Mutating an antibody Fv against a BPSL0067 family protein

The target is a BPSL0067 family protein from Betaproteobacteria.

Target sequence: MWKKGARVKGNNSIRPGTAIATFDSRGKYYGHAAIYINQTAAGINVYDQWNGMPLHYRPIFFKGHGYVSNDGDQFYVIE

Starting Fv, numbered sequentially along each chain: VH: EVKLVESGPELKKPGETVKISCKASGFTFTDYSINWVKQAPGKGLKWMGWIDTEDGEPTYADDFKGRFAFSLETSASTAYLQINNLKNEDTATYFCARLEDGETYLLYWGQGTTLTVSS VL: DIVMTQAPATLSVTPGDRVSLSCRASQSIRTVLYWYQQKSHESPRLLLKYAKYLASGIPSRFSGSGSGSDFTLTINSVEPEDVGMYYCQNWNDEVLTFGGGTKLEIK

Structure prediction before any mutation:
Amino acid sequence: MWKKGARVKGNNSIRPGTAIATFDSRGKYYGHAAIYINQTAAGINVYDQWNGMPLHYRPIFFKGHGYVSNDGDQFYVIE
Amino acid sequence: EVKLVESGPELKKPGETVKISCKASGFTFTDYSINWVKQAPGKGLKWMGWIDTEDGEPTYADDFKGRFAFSLETSASTAYLQINNLKNEDTATYFCARLEDGETYLLYWGQGTTLTVSS
Amino acid sequence: DIVMTQAPATLSVTPGDRVSLSCRASQSIRTVLYWYQQKSHESPRLLLKYAKYLASGIPSRFSGSGSGSDFTLTINSVEPEDVGMYYCQNWNDEVLTFGGGTKLEIK
Repeated sequence: MWKKGARVKGNNSIRPGTAIATFDSRGKYYGHAAIYINQTAAGINVYDQWNGMPLHYRPIFFKGHGYVSNDGDQFYVIE
Repeated sequence: EVKLVESGPELKKPGETVKISCKASGFTFTDYSINWVKQAPGKGLKWMGWIDTEDGEPTYADDFKGRFAFSLETSASTAYLQINNLKNEDTATYFCARLEDGETYLLYWGQGTTLTVSS
Repeated sequence: DIVMTQAPATLSVTPGDRVSLSCRASQSIRTVLYWYQQKSHESPRLLLKYAKYLASGIPSRFSGSGSGSDFTLTINSVEPEDVGMYYCQNWNDEVLTFGGGTKLEIK
């Protein structure tokens, strides 16, 4: 059972390879899960399966780009 | 079906102002930023920036910080590109475009608005 | 800022030829590289995602390869309808950058 951990944005202590995901207002997993690589001011770089593509490296931006599953502001460490 | 429909061709003189519209349909307008791309005649594509449709905050590429302004009319699902103090070098086709959901490639494009600036 | 450099500027071919178009980034962009086609008087259309994955509706004669800073778009057997401009594109640090383009034309 996945539990909502620390917020990813601005958290420099997250190690590459850490599982992260979006969660609903009740703290339950909702939306998308990914493997954290690093982050920049613009977003989180991850490995994930998205848009029907096999596992690949992509950025998830912190603003202006759609649903919560693609909003880097909404990601938390999975505990 | 996602659509972006731009306003018609413009013929202007140097020093004038133009306002190009991009009307969106087929998606929740405030969920997706609108990008603007310039293509001068015989030249390549040049990204001008984008506007966050949720809060109206524009981001301009370095070469477009100045005479260029992005704006919105949210109630009409419409984005605008305004160019002030027009110069001959502003002669170009201007595209509005939207990213694929969660991606950094432009999947949906307007048909382009041709602007001619001549004395 | 990342500079995207495309070569050749113009490529003149005969239908049926196998052709390759180059795109080079000034620093590593891993696989965050997209290809677009633009036919005369049309809007650009997406061809390839993440260097090698075909966009929806794109014919299988188009393929892509590369990672890091050196990328190639290949058209296995050029058709007359493939005439147009081809652009590579990257996004890095909130900046969307196009290459200068390659014009594909029929001899």

All structures and binding effects here are model predictions, and experiments might show otherwise.

Step 1. VH Y105F + VL K49S + VL Y50R changes a hydrogen-bond partner of target N51, a lysine grazing N51, and a CDR-L2 ring against target M53, H56 and R58. The set is predicted to reduce affinity, and the starting design remains the incumbent. No reliable pose emerges, so any explanation is tentative, but arginine beside target R58 may bring repulsion.

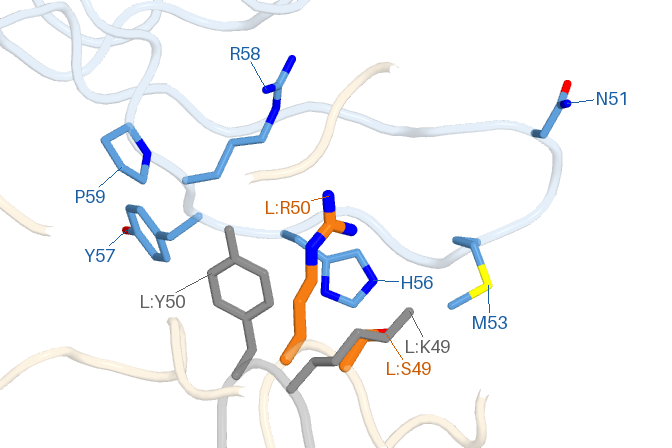
VL Y50R and VL K49S near target N51, M53, H56 and R58, with old side chains gray, new ones orange and target residues blue. These views use one predicted model apiece and draw its polar contacts as dashes; only those that persist from model to model count as bonds in the text.

Step 2. VH T104P + VL E94D alters a CDR-H3 contact with target F61 and a CDR-L3 contact with target A42. The pair renders the Fv more potent in the model and is carried forward. VH P104 meets target P59, while VL D94 hydrogen-bonds to target T40 and the backbone of A41 and A42. Proline may stiffen its loop and the shorter acid may fit that backbone better, though their contributions are not separated.

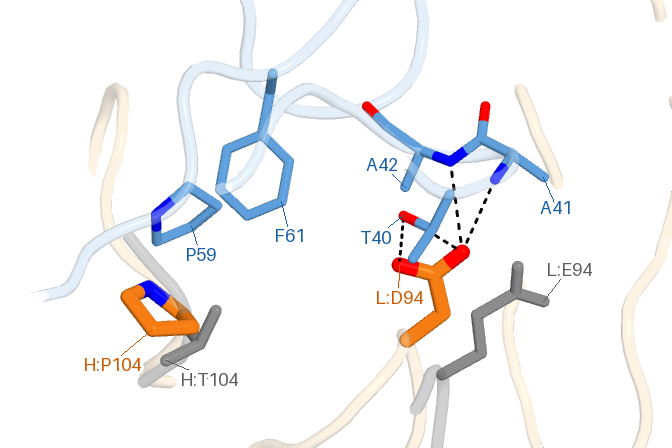
VL E94D and VH T104P by target T40, A41, A42, P59 and F61, with the old binder overlaid on the new pose.

Step 3. VH S33H + VH I51Y + VH P104N replaces a backbone partner of target G64, a marginal neighbor of G64, and the proline against target P59. The computed verdict is strongly destabilizing for binding. The complex cannot be placed with confidence; added bulk or loss of the proline could be responsible.

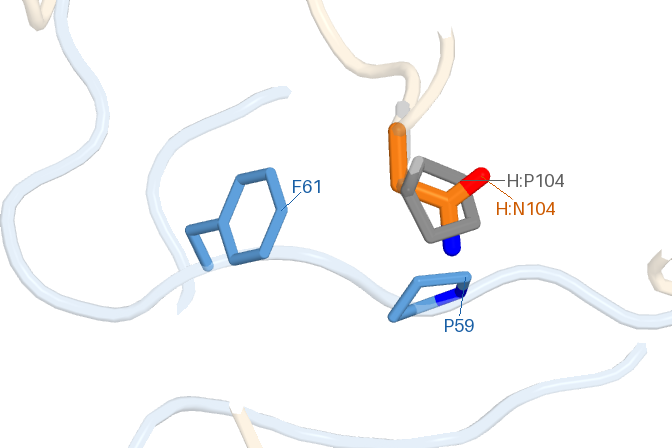
VH P104N beside target P59 and F61.

Step 4. VH E54T shortens a CDR-H2 residue resting against target K63. Think of it as a predicted upgrade, which gives a new incumbent. Threonine touches and hydrogen-bonds to target H65, and VH D31 trades target G66 for H65. The benefit may come from this resettling of the loop contacts more than from threonine as such.

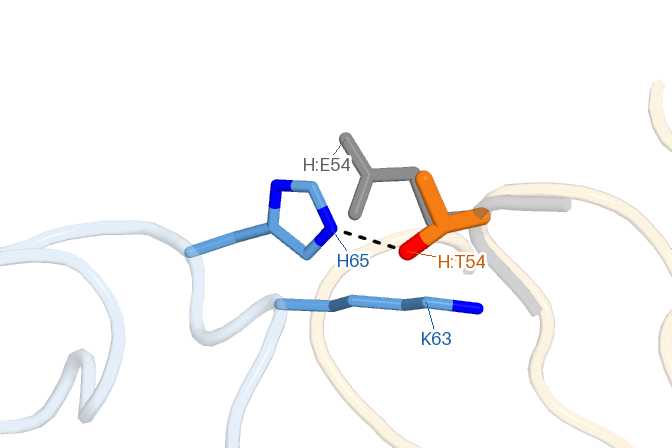
VH E54T near target K63 and H65, with the old binder overlaid on the new pose.

Step 5. VL W91F + VL D94E changes the CDR-L3 ring against target P59 and F61 and the aspartate bonded to target T40, A41 and A42. The expected effect is much weaker binding. Phenylalanine keeps both partners, but glutamate touches A41 and A42 without the hydrogen bonds. Its extra methylene probably misplaces the carboxylate, and the smaller ring may add to the cost.

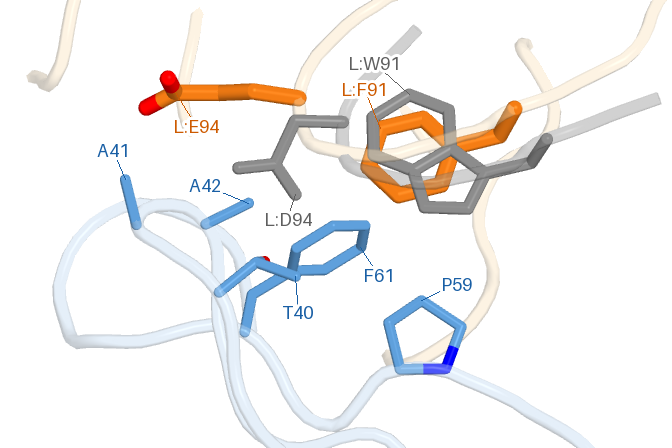
VL D94E and VL W91F with target T40, A41, A42, P59 and F61.

Step 6. VH L99R + VL R30M changes a CDR-H3 residue against target F61 and a CDR-L1 residue against target Y57. Here the modelled consequence is that binding worsens. Both replacements keep those partners, although contacts with target H56 and M53 disappear elsewhere. The contacts offer no clear cause.

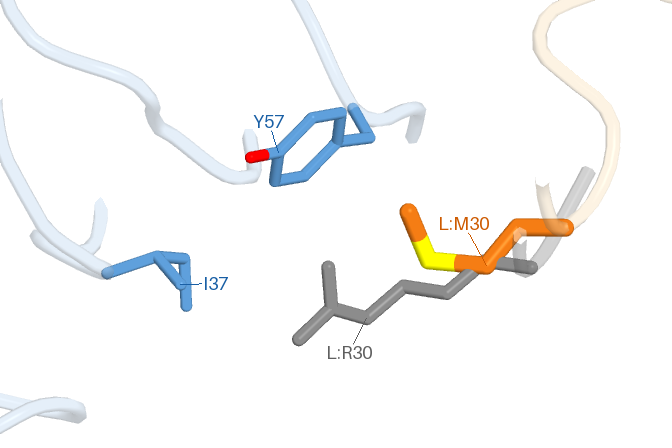
VL R30M near target I37 and Y57.

Step 7. VH L99H + VH D101S + VH E103Q reworks CDR-H3, where leucine touches target F61, aspartate bonds to target W50 and N70, and glutamate meets target W50 and H56. The prediction is enhanced affinity, and all three mutations join the incumbent. The pose shifts: VH H99 stays with F61, VH S101 bonds to the target H65 backbone, and VH Q103 lies against target W50 and R58 while bonding to the P59 backbone. Neutral polar groups may suit these backbone partners better than acids do.

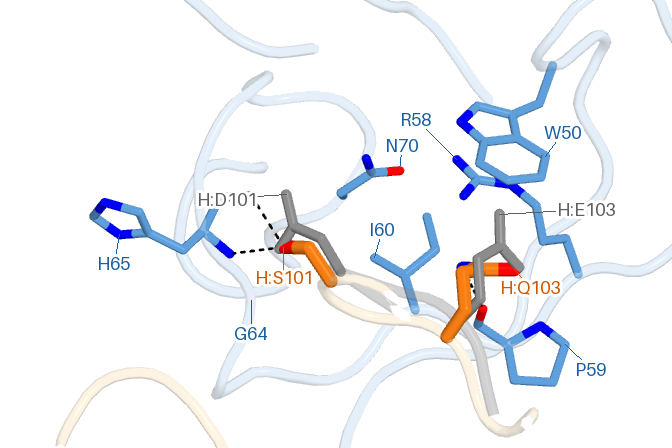
VH E103Q and VH D101S among target W50, R58, P59, H65 and N70, with the old binder overlaid on the new pose.

Step 8. VH D52N + VH G102D + VL K49R alters a salt bridge to target K63, a CDR-H3 glycine paired with the target F61 backbone, and a framework contact with target M53. These render the Fv far less potent in the model. VH N52 turns to target G64 and H65, and VL R49 makes only glancing contacts. VH D102 gains a salt bridge to target R58 but loses the backbone pairing, which may be the more valuable interaction.

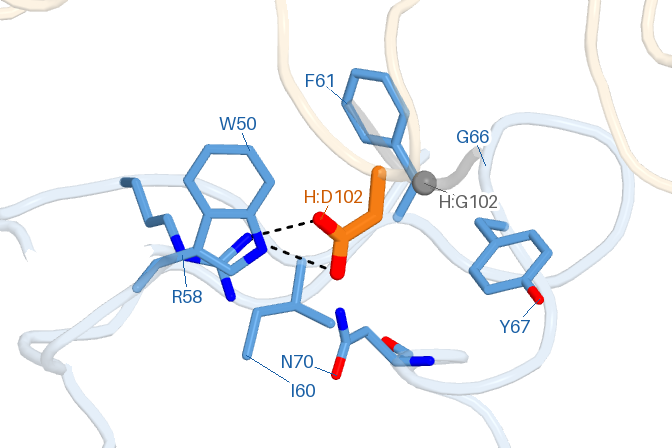
VH G102D among target R58, I60, F61, G66 and N70.

Step 9. VH T54E restores glutamate where threonine now hydrogen-bonds to target K63. The computed verdict is neutral, and the incumbent stays. VH E54 and VH D55 form salt bridges to K63, while VH T30 and VH D52 lose contacts with it. Gains and losses apparently cancel, suggesting that the advantage in step 4 depended on the earlier pose.

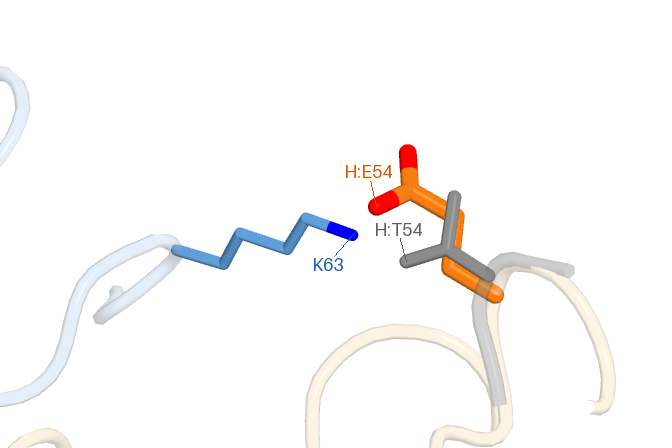
VH T54E beside target K63.

Step 10. VH D52S + VH S101L + VL T31V + VL Y50G changes, respectively, partners of target K63 and H65, a faint contact with target H56 and Y57, and the ring spanning target M53, H56, R58 and P59. The set is a large predicted downgrade. No dependable pose results. Removing the broad tyrosine surface is a plausible cause, though it is not tested alone.

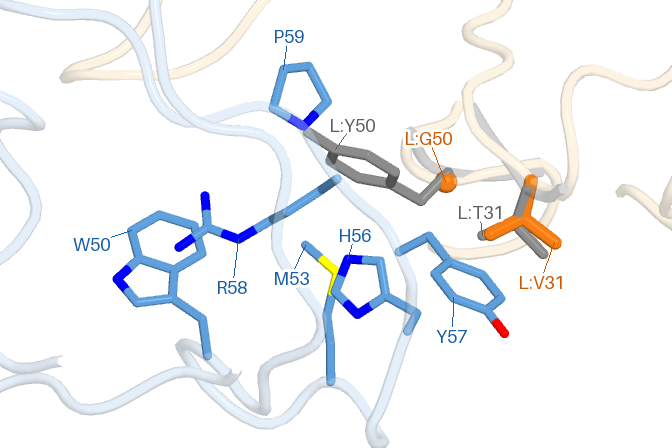
VL Y50G and VL T31V near target M53, H56, Y57, R58 and P59.

Step 11. VH S101D + VH Q103E + VL D94E restores the original acids at positions bonded to the target backbone at H65, P59 and A41–A42, respectively. Binding is expected to become much weaker. Both VH acids make only fleeting contact, and VL E94 keeps its backbone bonds but loses target T40. The loosening of CDR-H3 supports a preference for neutral side chains there.

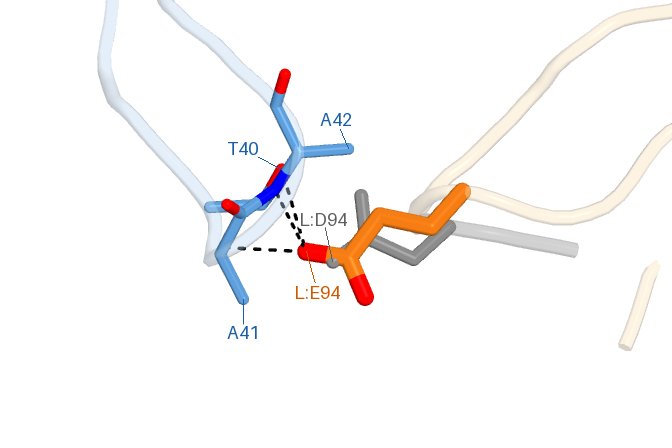
VL D94E beside target T40, A41 and A42.

Step 12. VH S33N + VH D52Y + VH T54E + VL T31S changes three residues that respectively graze, salt-bridge and hydrogen-bond to target K63, plus a light contact with target H56 and Y57. Modelled binding improves, and this becomes the incumbent. VH E54 and VH D55 take over the salt bridging, and VL W91 gains target A42. VH N33, VH Y52 and VL S31 touch little or nothing. Since VH T54E alone is neutral in step 9, the others probably help indirectly.

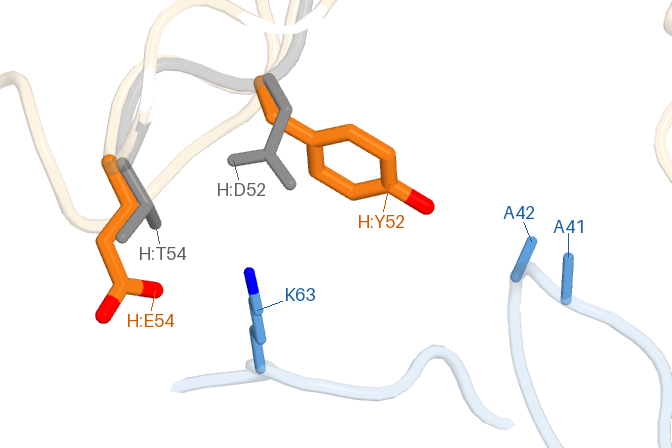
VH D52Y and VH T54E near target A41, A42 and K63.

Step 13. VH W50M + VH P104Y + VL W91M replaces the rings gathered around target F61, which between them also cover target A42 and P59. The set is predicted to reduce affinity sharply. The model finds no convincing pose. Flexible methionines and a bulky tyrosine probably cannot reproduce this close nonpolar fit.

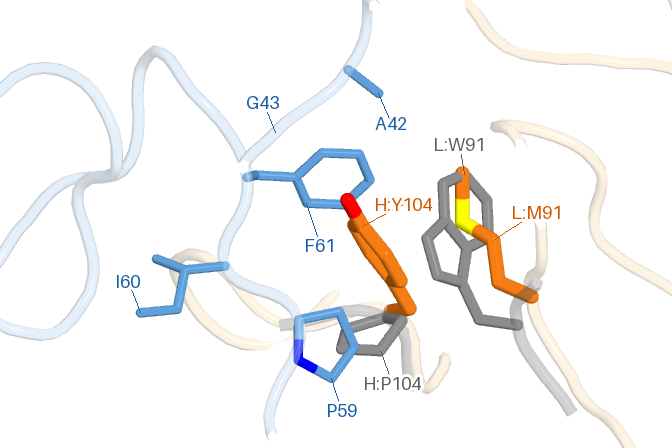
VH P104Y and VL W91M near target A42, P59 and F61.

Step 14. VH W50L + VH G102Q + VL Y53W alters the ring against target A42 and F61, the glycine paired with F61, and a CDR-L2 ring against target M53 and P54. The Fv becomes far less potent in the model. VL W53 keeps its partners and VH Q102 keeps the backbone bond, but VH L50 has no lasting contact. VH S101 and VH Q103 also lose interactions. Both the missing tryptophan and crowding within CDR-H3 are plausible causes.

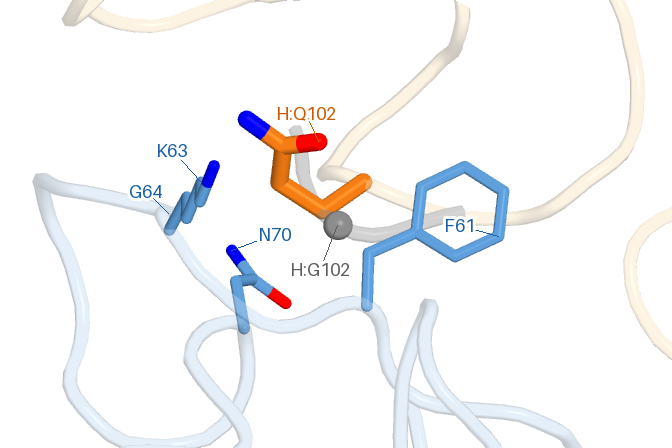
VH G102Q among target F61, K63, G64 and N70.

Step 15. VH Q103E puts a charge on the residue that lies against target W50 and R58 and bonds to the P59 backbone. The computed verdict is destabilizing for binding. Glutamate gains a salt bridge to R58 but loses the bond to P59. Unlike glutamine, it cannot donate a side-chain hydrogen bond to a backbone carbonyl, and the new ion pair apparently fails to compensate.

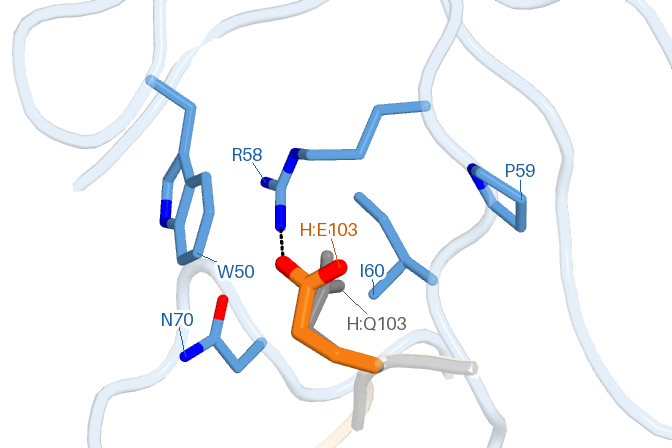
VH Q103E with target W50, R58 and P59.

Step 16. VL V32P + VL Y34E changes a CDR-L1 valine against target Y57 and P59 and a tyrosine just reaching P59. This is a large predicted downgrade. Proline retains only P59, glutamate finds no stable partner, and VL Y50 and VL Y53 lose target P59 and P54, respectively. A distorted loop or an unpaired charge may unsettle the neighboring rings.

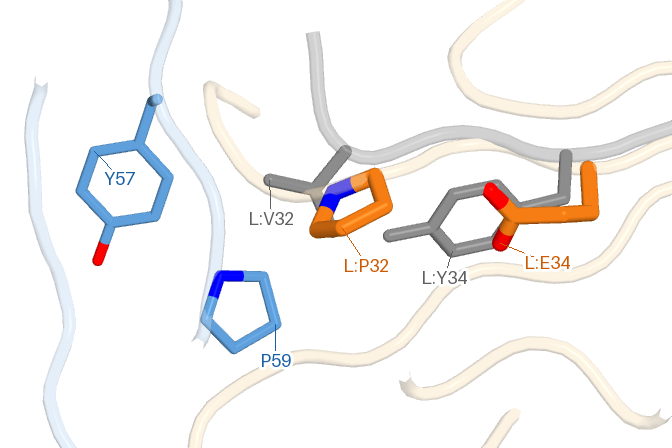
VL V32P and VL Y34E near target Y57 and P59.

Step 17. VH D31T + VH W50T + VL S31L + VL D93S changes a CDR-H1 hydrogen-bond partner of target H65, the ring against target A42 and F61, and slight contacts with target H56, Y57 and T40. The expected effect is much weaker binding. VH T31 touches H65 without the hydrogen bond, VH T50 falls out of steady contact, and both VL positions remain peripheral. The two VH losses are the likelier explanation.

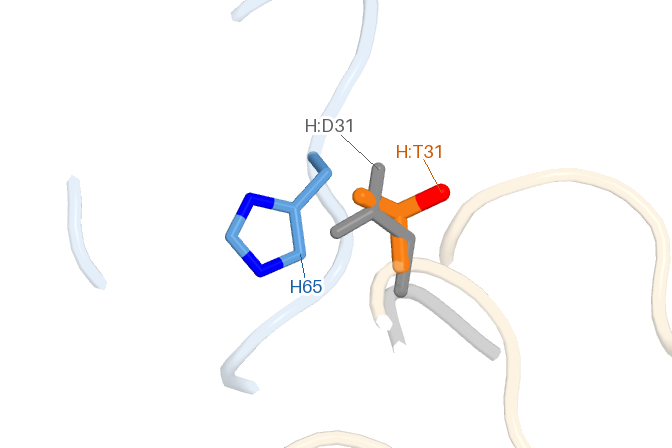
VH D31T beside target H65.

The best design is the incumbent from step 12, with a confidently modelled interface and far better predicted binding than the start. It carries VH S33N + VH D52Y + VH L99H + VH D101S + VH E103Q + VH T104P + VL T31S + VL E94D, with VH position 54 back at glutamate.

Final sequence: VH: EVKLVESGPELKKPGETVKISCKASGFTFTDYNINWVKQAPGKGLKWMGWIYTEDGEPTYADDFKGRFAFSLETSASTAYLQINNLKNEDTATYFCARHESGQPYLLYWGQGTTLTVSS VL: DIVMTQAPATLSVTPGDRVSLSCRASQSIRSVLYWYQQKSHESPRLLLKYAKYLASGIPSRFSGSGSGSDFTLTINSVEPEDVGMYYCQNWNDDVLTFGGGTKLEIK

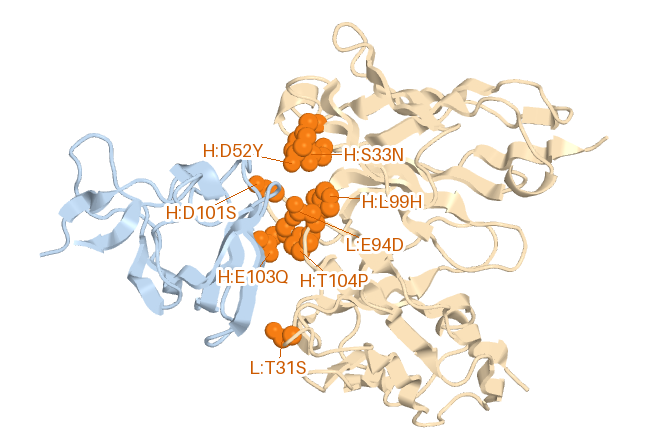
The final complex, with the target pale blue, the Fv pale orange and side chains that differ from the start as orange spheres.

The predictions favor rings around the target strand from H56 to F61. VH W50, VH P104 and VL W91 surround target F61 and reach A42 or P59, while VL Y50 and VL Y53 extend the cover to target M53 and P54. Every set replacing VH W50, VH P104, VL Y50 or VL W91 fares worse, although none of these positions is tested alone.

For the target's exposed backbone, the predictions favor well-fitted polar partners: a short acid at VL 94 for target T40 to A42, serine at VH 101 for H65, glycine at VH 102 for F61, and glutamine at VH 103 for P59. VH D31 bonds to target H65, and acids at VH 54 and 55 suit target K63, though threonine can serve at 54. The modelled results argue against lengthening VL D94, adding a side chain at VH 102, or giving up a backbone hydrogen bond for a salt bridge to target R58.